The target is a metallophosphoesterase from Alphaproteobacteria, possibly a single domain of it: MTVFFTGDTHFGDHRTINIQKRPFASVAEMDTVLIERWNATVAPEDVVWHLGDVARRAADVPALLARLHGIKHLLRGNNDPDETAAATGWASVVDYAEIEVDGRRLVLCHYPFRSWNGQHKGALNLHGHSHGRLKPMPRQFDVGVDARDFAPVRLQQLLPPA

The starting design is a 74-residue minibinder: MVRIRLSNAAGESEVLEVPDIDVASPDAIRELERAEREFRRIVRRLGAPMNSPESRRFLDLNDRLREAIERAQR

The predicted pose of the binder on its target:
Amino acid sequence: MTVFFTGDTHFGDHRTINIQKRPFASVAEMDTVLIERWNATVAPEDVVWHLGDVARRAADVPALLARLHGIKHLLRGNNDPDETAAATGWASVVDYAEIEVDGRRLVLCHYPFRSWNGQHKGALNLHGHSHGRLKPMPRQFDVGVDARDFAPVRLQQLLPPA
Amino acid sequence: MVRIRLSNAAGESEVLEVPDIDVASPDAIRELERAEREFRRIVRRLGAPMNSPESRRFLDLNDRLREAIERAQR
Repeated sequence: MTVFFTGDTHFGDHRTINIQKRPFASVAEMDTVLIERWNATVAPEDVVWHLGDVARRAADVPALLARLHGIKHLLRGNNDPDETAAATGWASVVDYAEIEVDGRRLVLCHYPFRSWNGQHKGALNLHGHSHGRLKPMPRQFDVGVDARDFAPVRLQQLLPPA
Repeated sequence: MVRIRLSNAAGESEVLEVPDIDVASPDAIRELERAEREFRRIVRRLGAPMNSPESRRFLDLNDRLREAIERAQR
């Protein structure tokens, strides 16, 4: 069982292709690539924390979650209405989480704050929202697909080599 | 300062004070970071939703202040 992080998938959202300059010719191509890279990365028994902004249409979310591998947790973003949050397929839905992965304390929130609990004690902050445009702070990581080659990532991929 | 009242479903509320300065300075950075800590504390204590209009008002101000800080650092 491996833990992965992703965010800002914006499934079905043709506007995001234009706004974020995503390298896809259509929303159908984007959704296909996002699903393929997710399922090539995440095994069915793995855990995924999705840091928010899932899909343009909440009605599509249950079918999307059924196609995606892994046990899925949602950190709600500004584009995740109540219907998305209530969709079948989430193991949990929260606005904020503090978890531990591989001995590291993580603070998870869709929004990138300049301060977070445990920041000066080595806690890492994972976020979305900024679509790769935010200048990174120490121990802060944008895990949205625009920053991570349109695939979920492991914590080790965010950290510098030892 | 902008004052934002954050509330839960039970009607409990707490006021968050947020800097409304759109110019980055050492004081604005410290005030933003204090406001972020207070926002997180209030949301956690009350169980207040981050997607409420009041929470979104704070998040929008935070985005503007952060952009001002980045402009000043360029």

The site consists mostly of loops. Target Y96, Y111, F113 and W116 offer aromatic surface, alongside charged R76, D95 and R114 and polar S115 and H129. The binder faces them with two helices and the connecting loop. Nothing here is measured in a lab: structures and binding outcomes alike are computational predictions.

Do E33L and D63Y reduce the binder's affinity for the target?

Result: Yes, predicted affinity decreases. In the starting design, E33 on helix 1 forms a salt bridge with target R114, and D63 on helix 2 hydrogen-bonds to target H129. The variant has no reliable bound structure, and either replacement could be responsible.

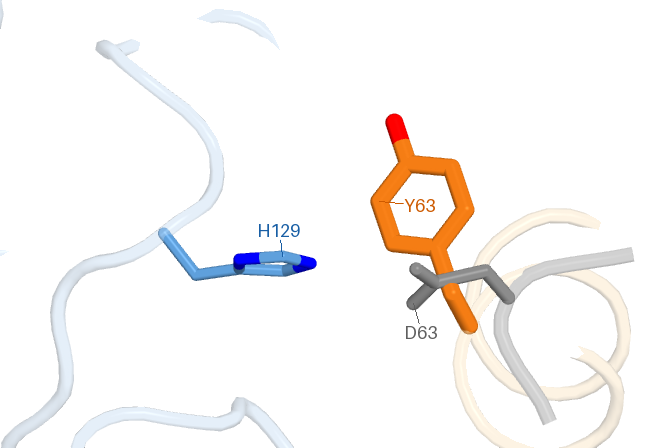
D63Y beside target H129, with the old side chain gray, the new one orange and target residues blue. The close-ups each come from a single predicted structure, whose polar contacts are dashed; only those that persist from model to model count as bonds in the text.

Does E36W make this a better binder?

Result: No, it is predicted to be a worse one. Binder E36, on helix 1, lies against target F113 and R114 and hydrogen-bonds to the R114 and S115 backbone and the S115 side chain. Tryptophan cannot accept hydrogen bonds as a carboxylate does, which may explain why no convincing complex emerges.

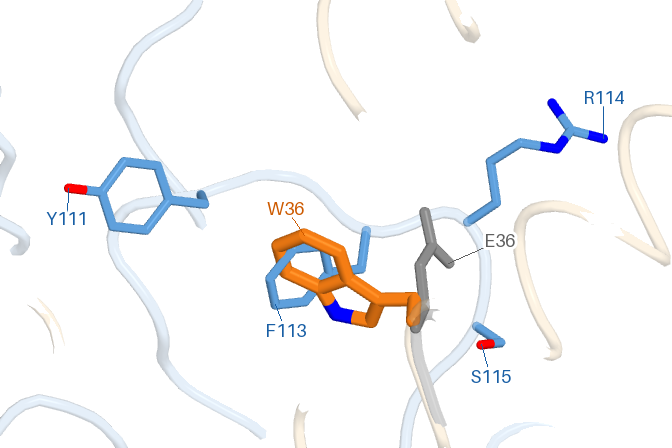
E36W with target Y111, F113, R114 and S115.

Should E33Y with F39K be avoided?

Result: Yes, predicted binding drops. The pair removes the acid facing target R114 and puts a charge where binder F39, on helix 1, touches target F113. Both are plausible costs, but the variant's placement is too uncertain to say more.

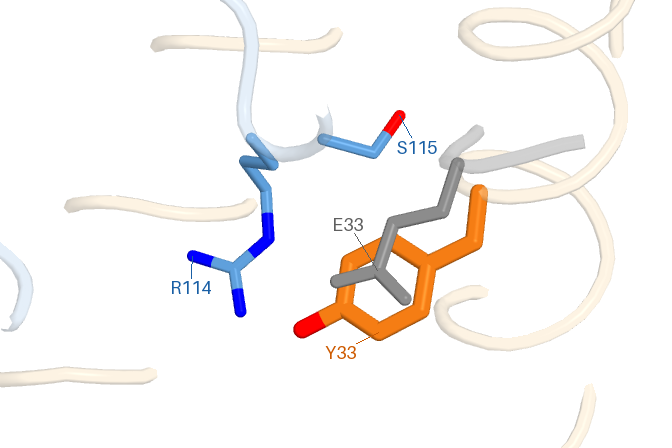
E33Y beside target R114 and S115.

Does the variant with L59Y and R66I bind less or more avidly than the running best?

Result: About equally avidly, by prediction. On helix 2, Y59 keeps leucine's contacts with target Y111 and F113 and adds D95 and C109. Binder I66 gives up arginine's hydrogen bond to the target P112 backbone. The binder shifts and its loop residue M50 loses hold of target D95 and C109, so gains and losses may cancel. The starting design stays.

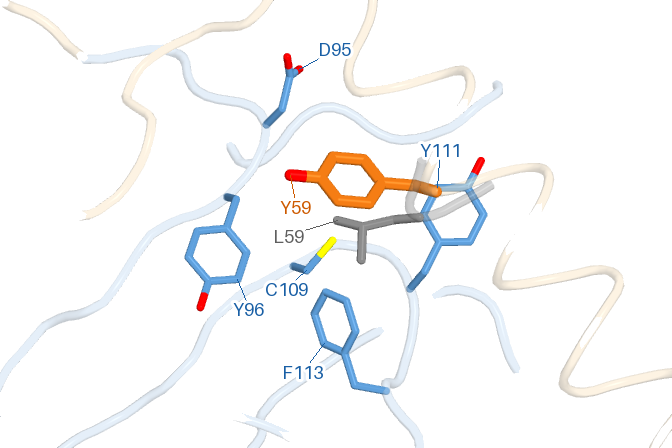
L59Y among target D95, Y96, C109, Y111 and F113.

Gain, loss or no change from R40F and R66L?

Result: A predicted gain, and both carry forward. On helix 1, position 40 trades a hydrogen bond to the target S115 backbone for a place among target Y96, F113 and W116, natural company for a phenyl ring. Binder L66 rests against target P112 and R114. The similar isoleucine brought no net gain alongside L59Y, which hints at F40 without isolating it.

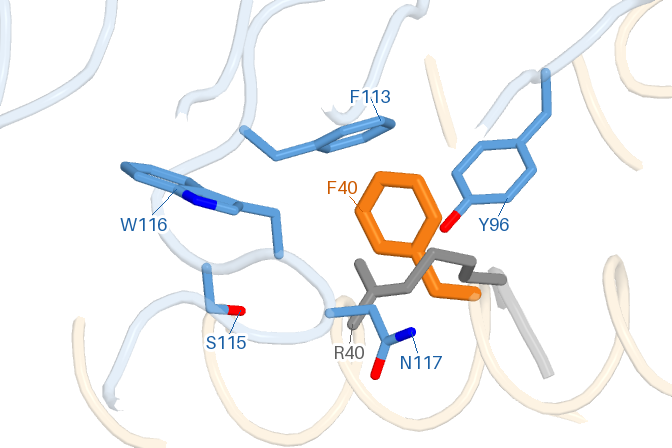
R40F with target Y96, F113, S115, W116 and N117.

Do A35I and F40Y reduce affinity?

Result: Yes, computed affinity falls sharply. Binder A35, on helix 1, has no steady target contact, so isoleucine might disturb the binder itself. Tyrosine adds a hydroxyl that may fit poorly among the target's rings. Without a dependable complex, both remain guesses.

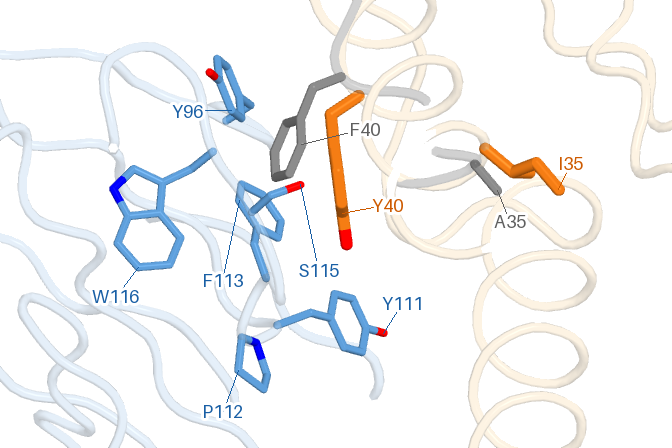
F40Y and A35I, with target residues including Y96, F113 and W116.

Do E36R and F58S make this a better binder?

Result: No, a far worse one in the prediction, with no trustworthy placement. Arginine puts a hydrogen-bond donor where binder E36 likely serves as an acceptor, while serine removes a helix 2 ring that touches target F113. Their effects cannot be separated.

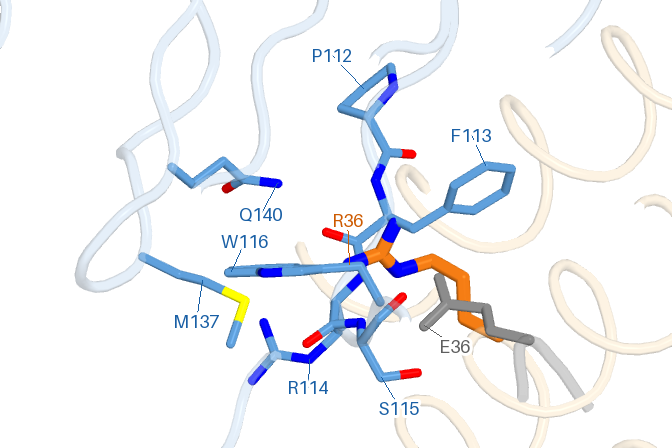
E36R beside the target loop from P112 to W116.

Should E33A with L66F be avoided?

Result: Yes, modelled binding drops. Binder F66 keeps target P112 and R114 and also reaches F113 and L134. However, binder A33 only grazes target S115, and the salt bridges from binder E33 to target R114 and binder R44 to target E98 disappear. The extra packing apparently fails to compensate.

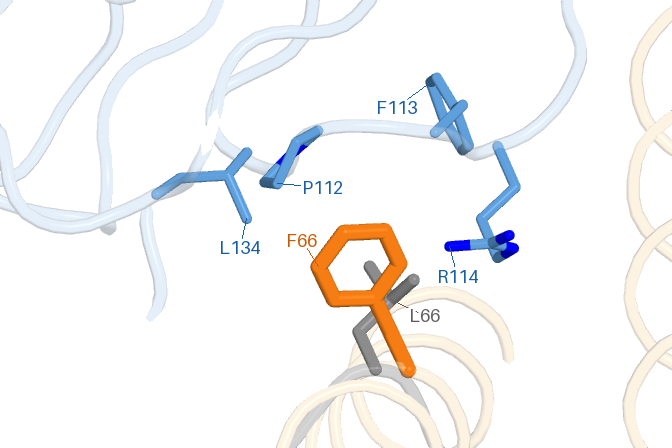
L66F with target P112, F113, R114 and L134.

Does the variant with E36M and N51A bind less or more avidly than the running best?

Result: Less avidly, by prediction, and no clear binding mode emerges. Loop residue N51 of the binder only brushes target R76 and D95, so suspicion falls on methionine, which cannot reproduce glutamate's hydrogen bonds to target R114 and S115.

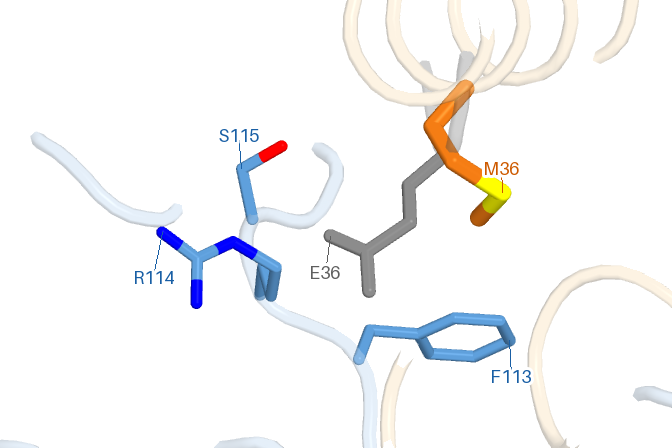
E36M beside target F113, R114 and S115.

Gain, loss or no change from I29F and M50Q?

Result: A computed gain, and both join the running best. On helix 1, F29 lies against target R114 as isoleucine did, perhaps offering its positive charge an aromatic face. Binder Q50 leaves target D95, C109 and F113 to touch V94 and hydrogen-bond to the Y96 backbone. The binder shifts, and its S52 backbone now bonds to target D95. Neither replacement can claim the credit alone.

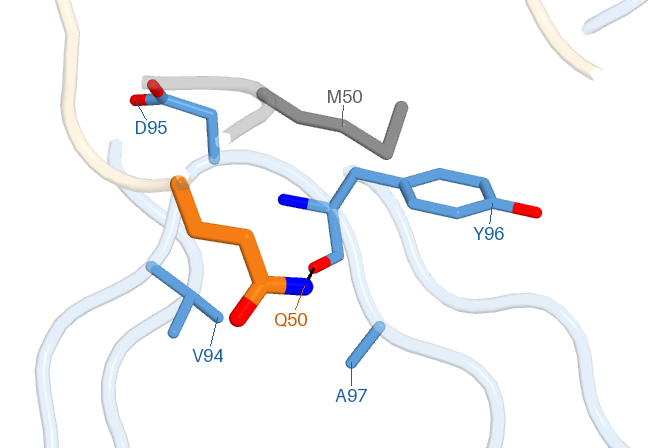
M50Q with target V94, D95, Y96 and A97.

Does E33H reduce affinity?

Result: Yes, predicted affinity decreases greatly, and the binder cannot be placed reliably. Histidine is shorter than glutamate and lacks its negative charge, so this lone replacement suggests that the salt bridge to target R114 matters.

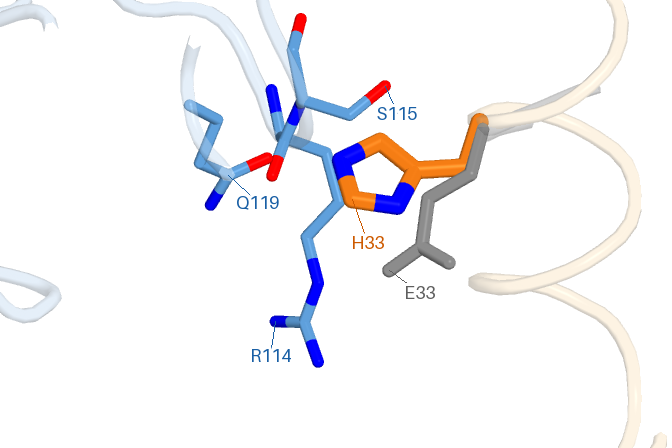
E33H near target R114, S115 and Q119.

Does E36M alone make this a better binder?

Result: No, it is predicted to be far worse, with no credible complex. Methionine has roughly glutamate's length and could still lie against target F113. The likely loss is therefore the carboxylate's hydrogen bonding to target R114 and S115.

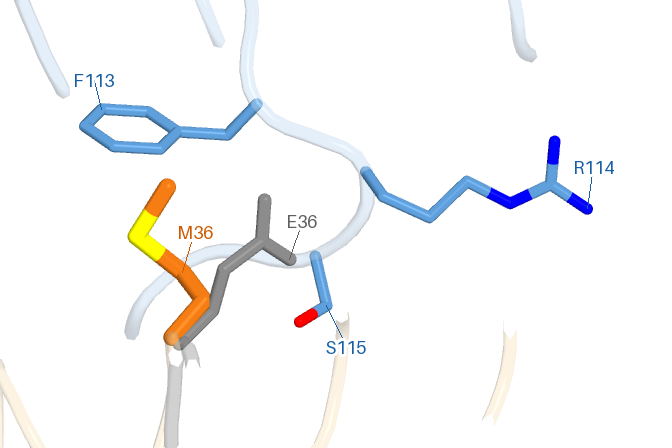
E36M with target F113, R114 and S115.

Should F29E be avoided?

Result: Yes, expected binding drops. Another acid near target R114 sounds attractive, but binder E29 hardly reaches the residue that the ring leaned on. The salt bridges from binder E33 to target R114 and binder R44 to target E98 also vanish. Packing seems more useful here than charge.

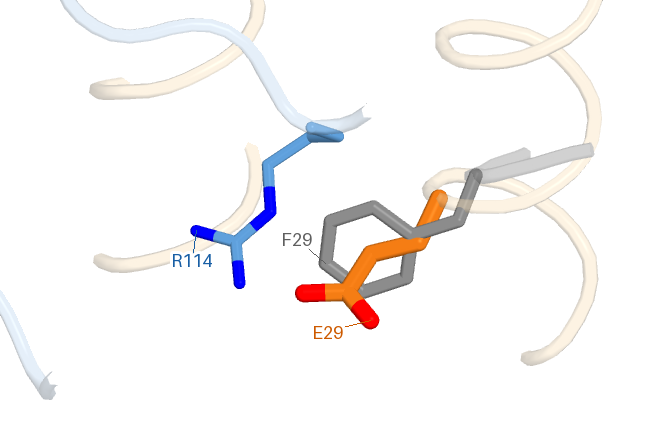
F29E beside target R114.

Does the variant with S52V and E70W bind less or more avidly than the running best?

Result: About equally avidly, as modelled, so neither is kept. On helix 2, W70 turns a glancing contact with target L134 into packing, while V52 in the binder's loop loses its backbone hydrogen bond to target D95. The two may offset each other.

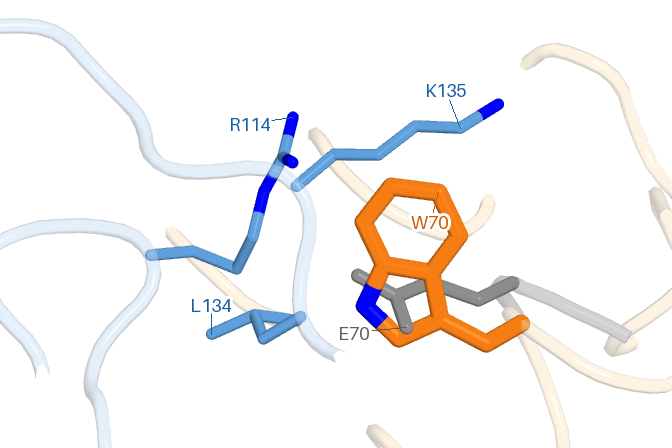
E70W with target R114, L134 and K135.

Gain, loss or no change from F40V and L59E?

Result: A large predicted loss, with no dependable bound structure. Valine is probably too small to fill the place of binder F40 among the target's rings. Glutamate puts a charge where binder L59 meets target C109, Y111 and F113, next to acidic D95. Either could do the damage.

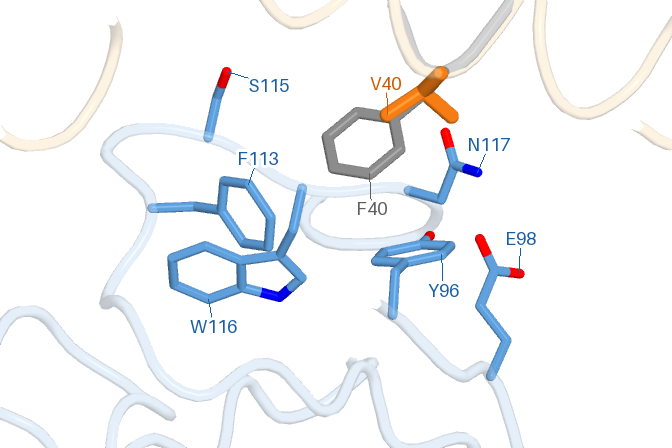
F40V among target residues including Y96, F113, W116 and N117.

Does E33F reduce affinity?

Result: Yes, predicted affinity falls steeply, and the binding mode becomes uncertain. A ring beside target R114 is accepted at binder position 29, but at 33 it apparently cannot stand in for the acid. Every variant lacking this glutamate has fared worse.

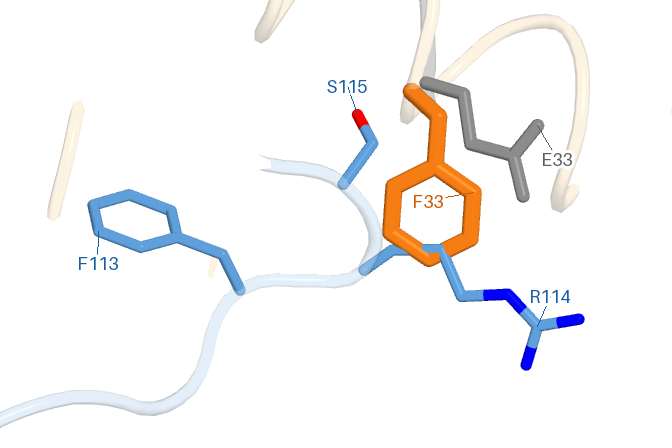
E33F beside target F113, R114 and S115.

Does D63N make this a better binder?

Result: Yes, it is predicted to, and N63 carries forward. Like aspartate, asparagine touches target Y111 and hydrogen-bonds to H129, while binder L66 regains contact with target R114. These small contact changes hardly explain the gain, though a neutral amide may be easier to bury than a charge.

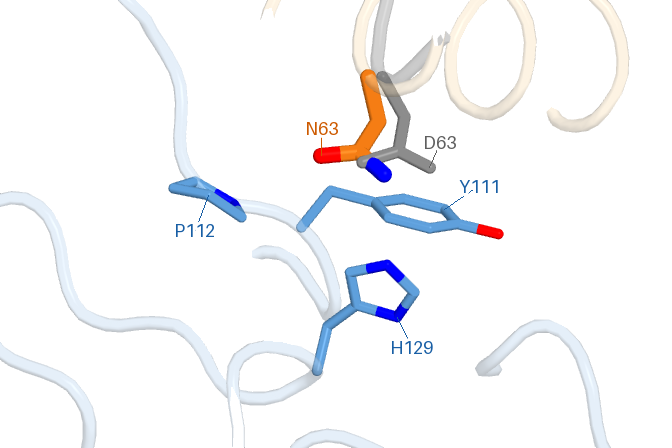
D63N with target Y111, P112 and H129.

Should N51D be avoided?

Result: Yes, computed binding drops. In the running best, binder N51 hydrogen-bonds to target R76 and, through its own backbone, to target D95. Aspartate loses these bonds and sits close to D95, where repulsion is likely. New hydrogen bonds from binder R44 to target N117 and binder S55 to target D95 appear insufficient to compensate.

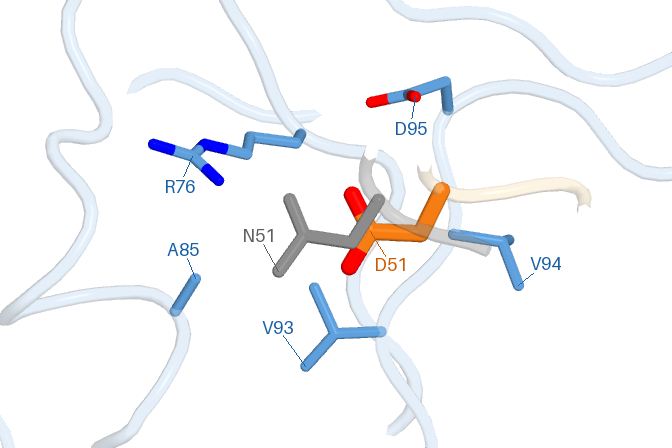
N51D with target R76, A85, V93, V94 and D95.

The overall best design carries I29F, R40F, M50Q, D63N and R66L, and is predicted to bind far better than the start, with a confidently modelled interface: MVRIRLSNAAGESEVLEVPDIDVASPDAFRELERAEREFFRIVRRLGAPQNSPESRRFLDLNNRLLEAIERAQR

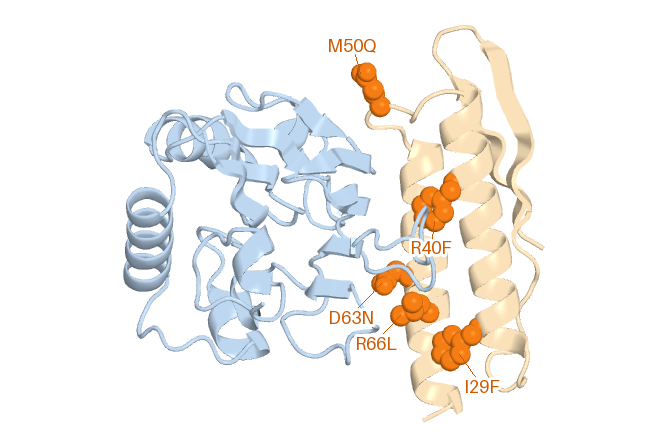
The final complex, with the target pale blue, the binder pale orange and side chains that differ from the start as orange spheres.

What does this target want? The predictions favor glutamates at binder positions 33 and 36, the first pairing with target R114 and the second hydrogen-bonding to the loop at R114 and S115. Around them, they favor nonpolar packing: phenylalanine at 40 against target Y96, F113 and W116, leucine at 59 against target Y111 and F113, and phenylalanine at 29 and leucine at 66 against target R114. Most of this packing evidence comes from paired replacements.

At the polar contacts, the predictions favor neutral amides: asparagine at 63 for target H129, asparagine at 51 for target R76 and D95, and, less certainly, glutamine at 50 for the target Y96 backbone. They argue against replacing either key glutamate or putting an acid at 29 or 51. More tentatively, they also disfavor an acid at 59 and valine or tyrosine at 40.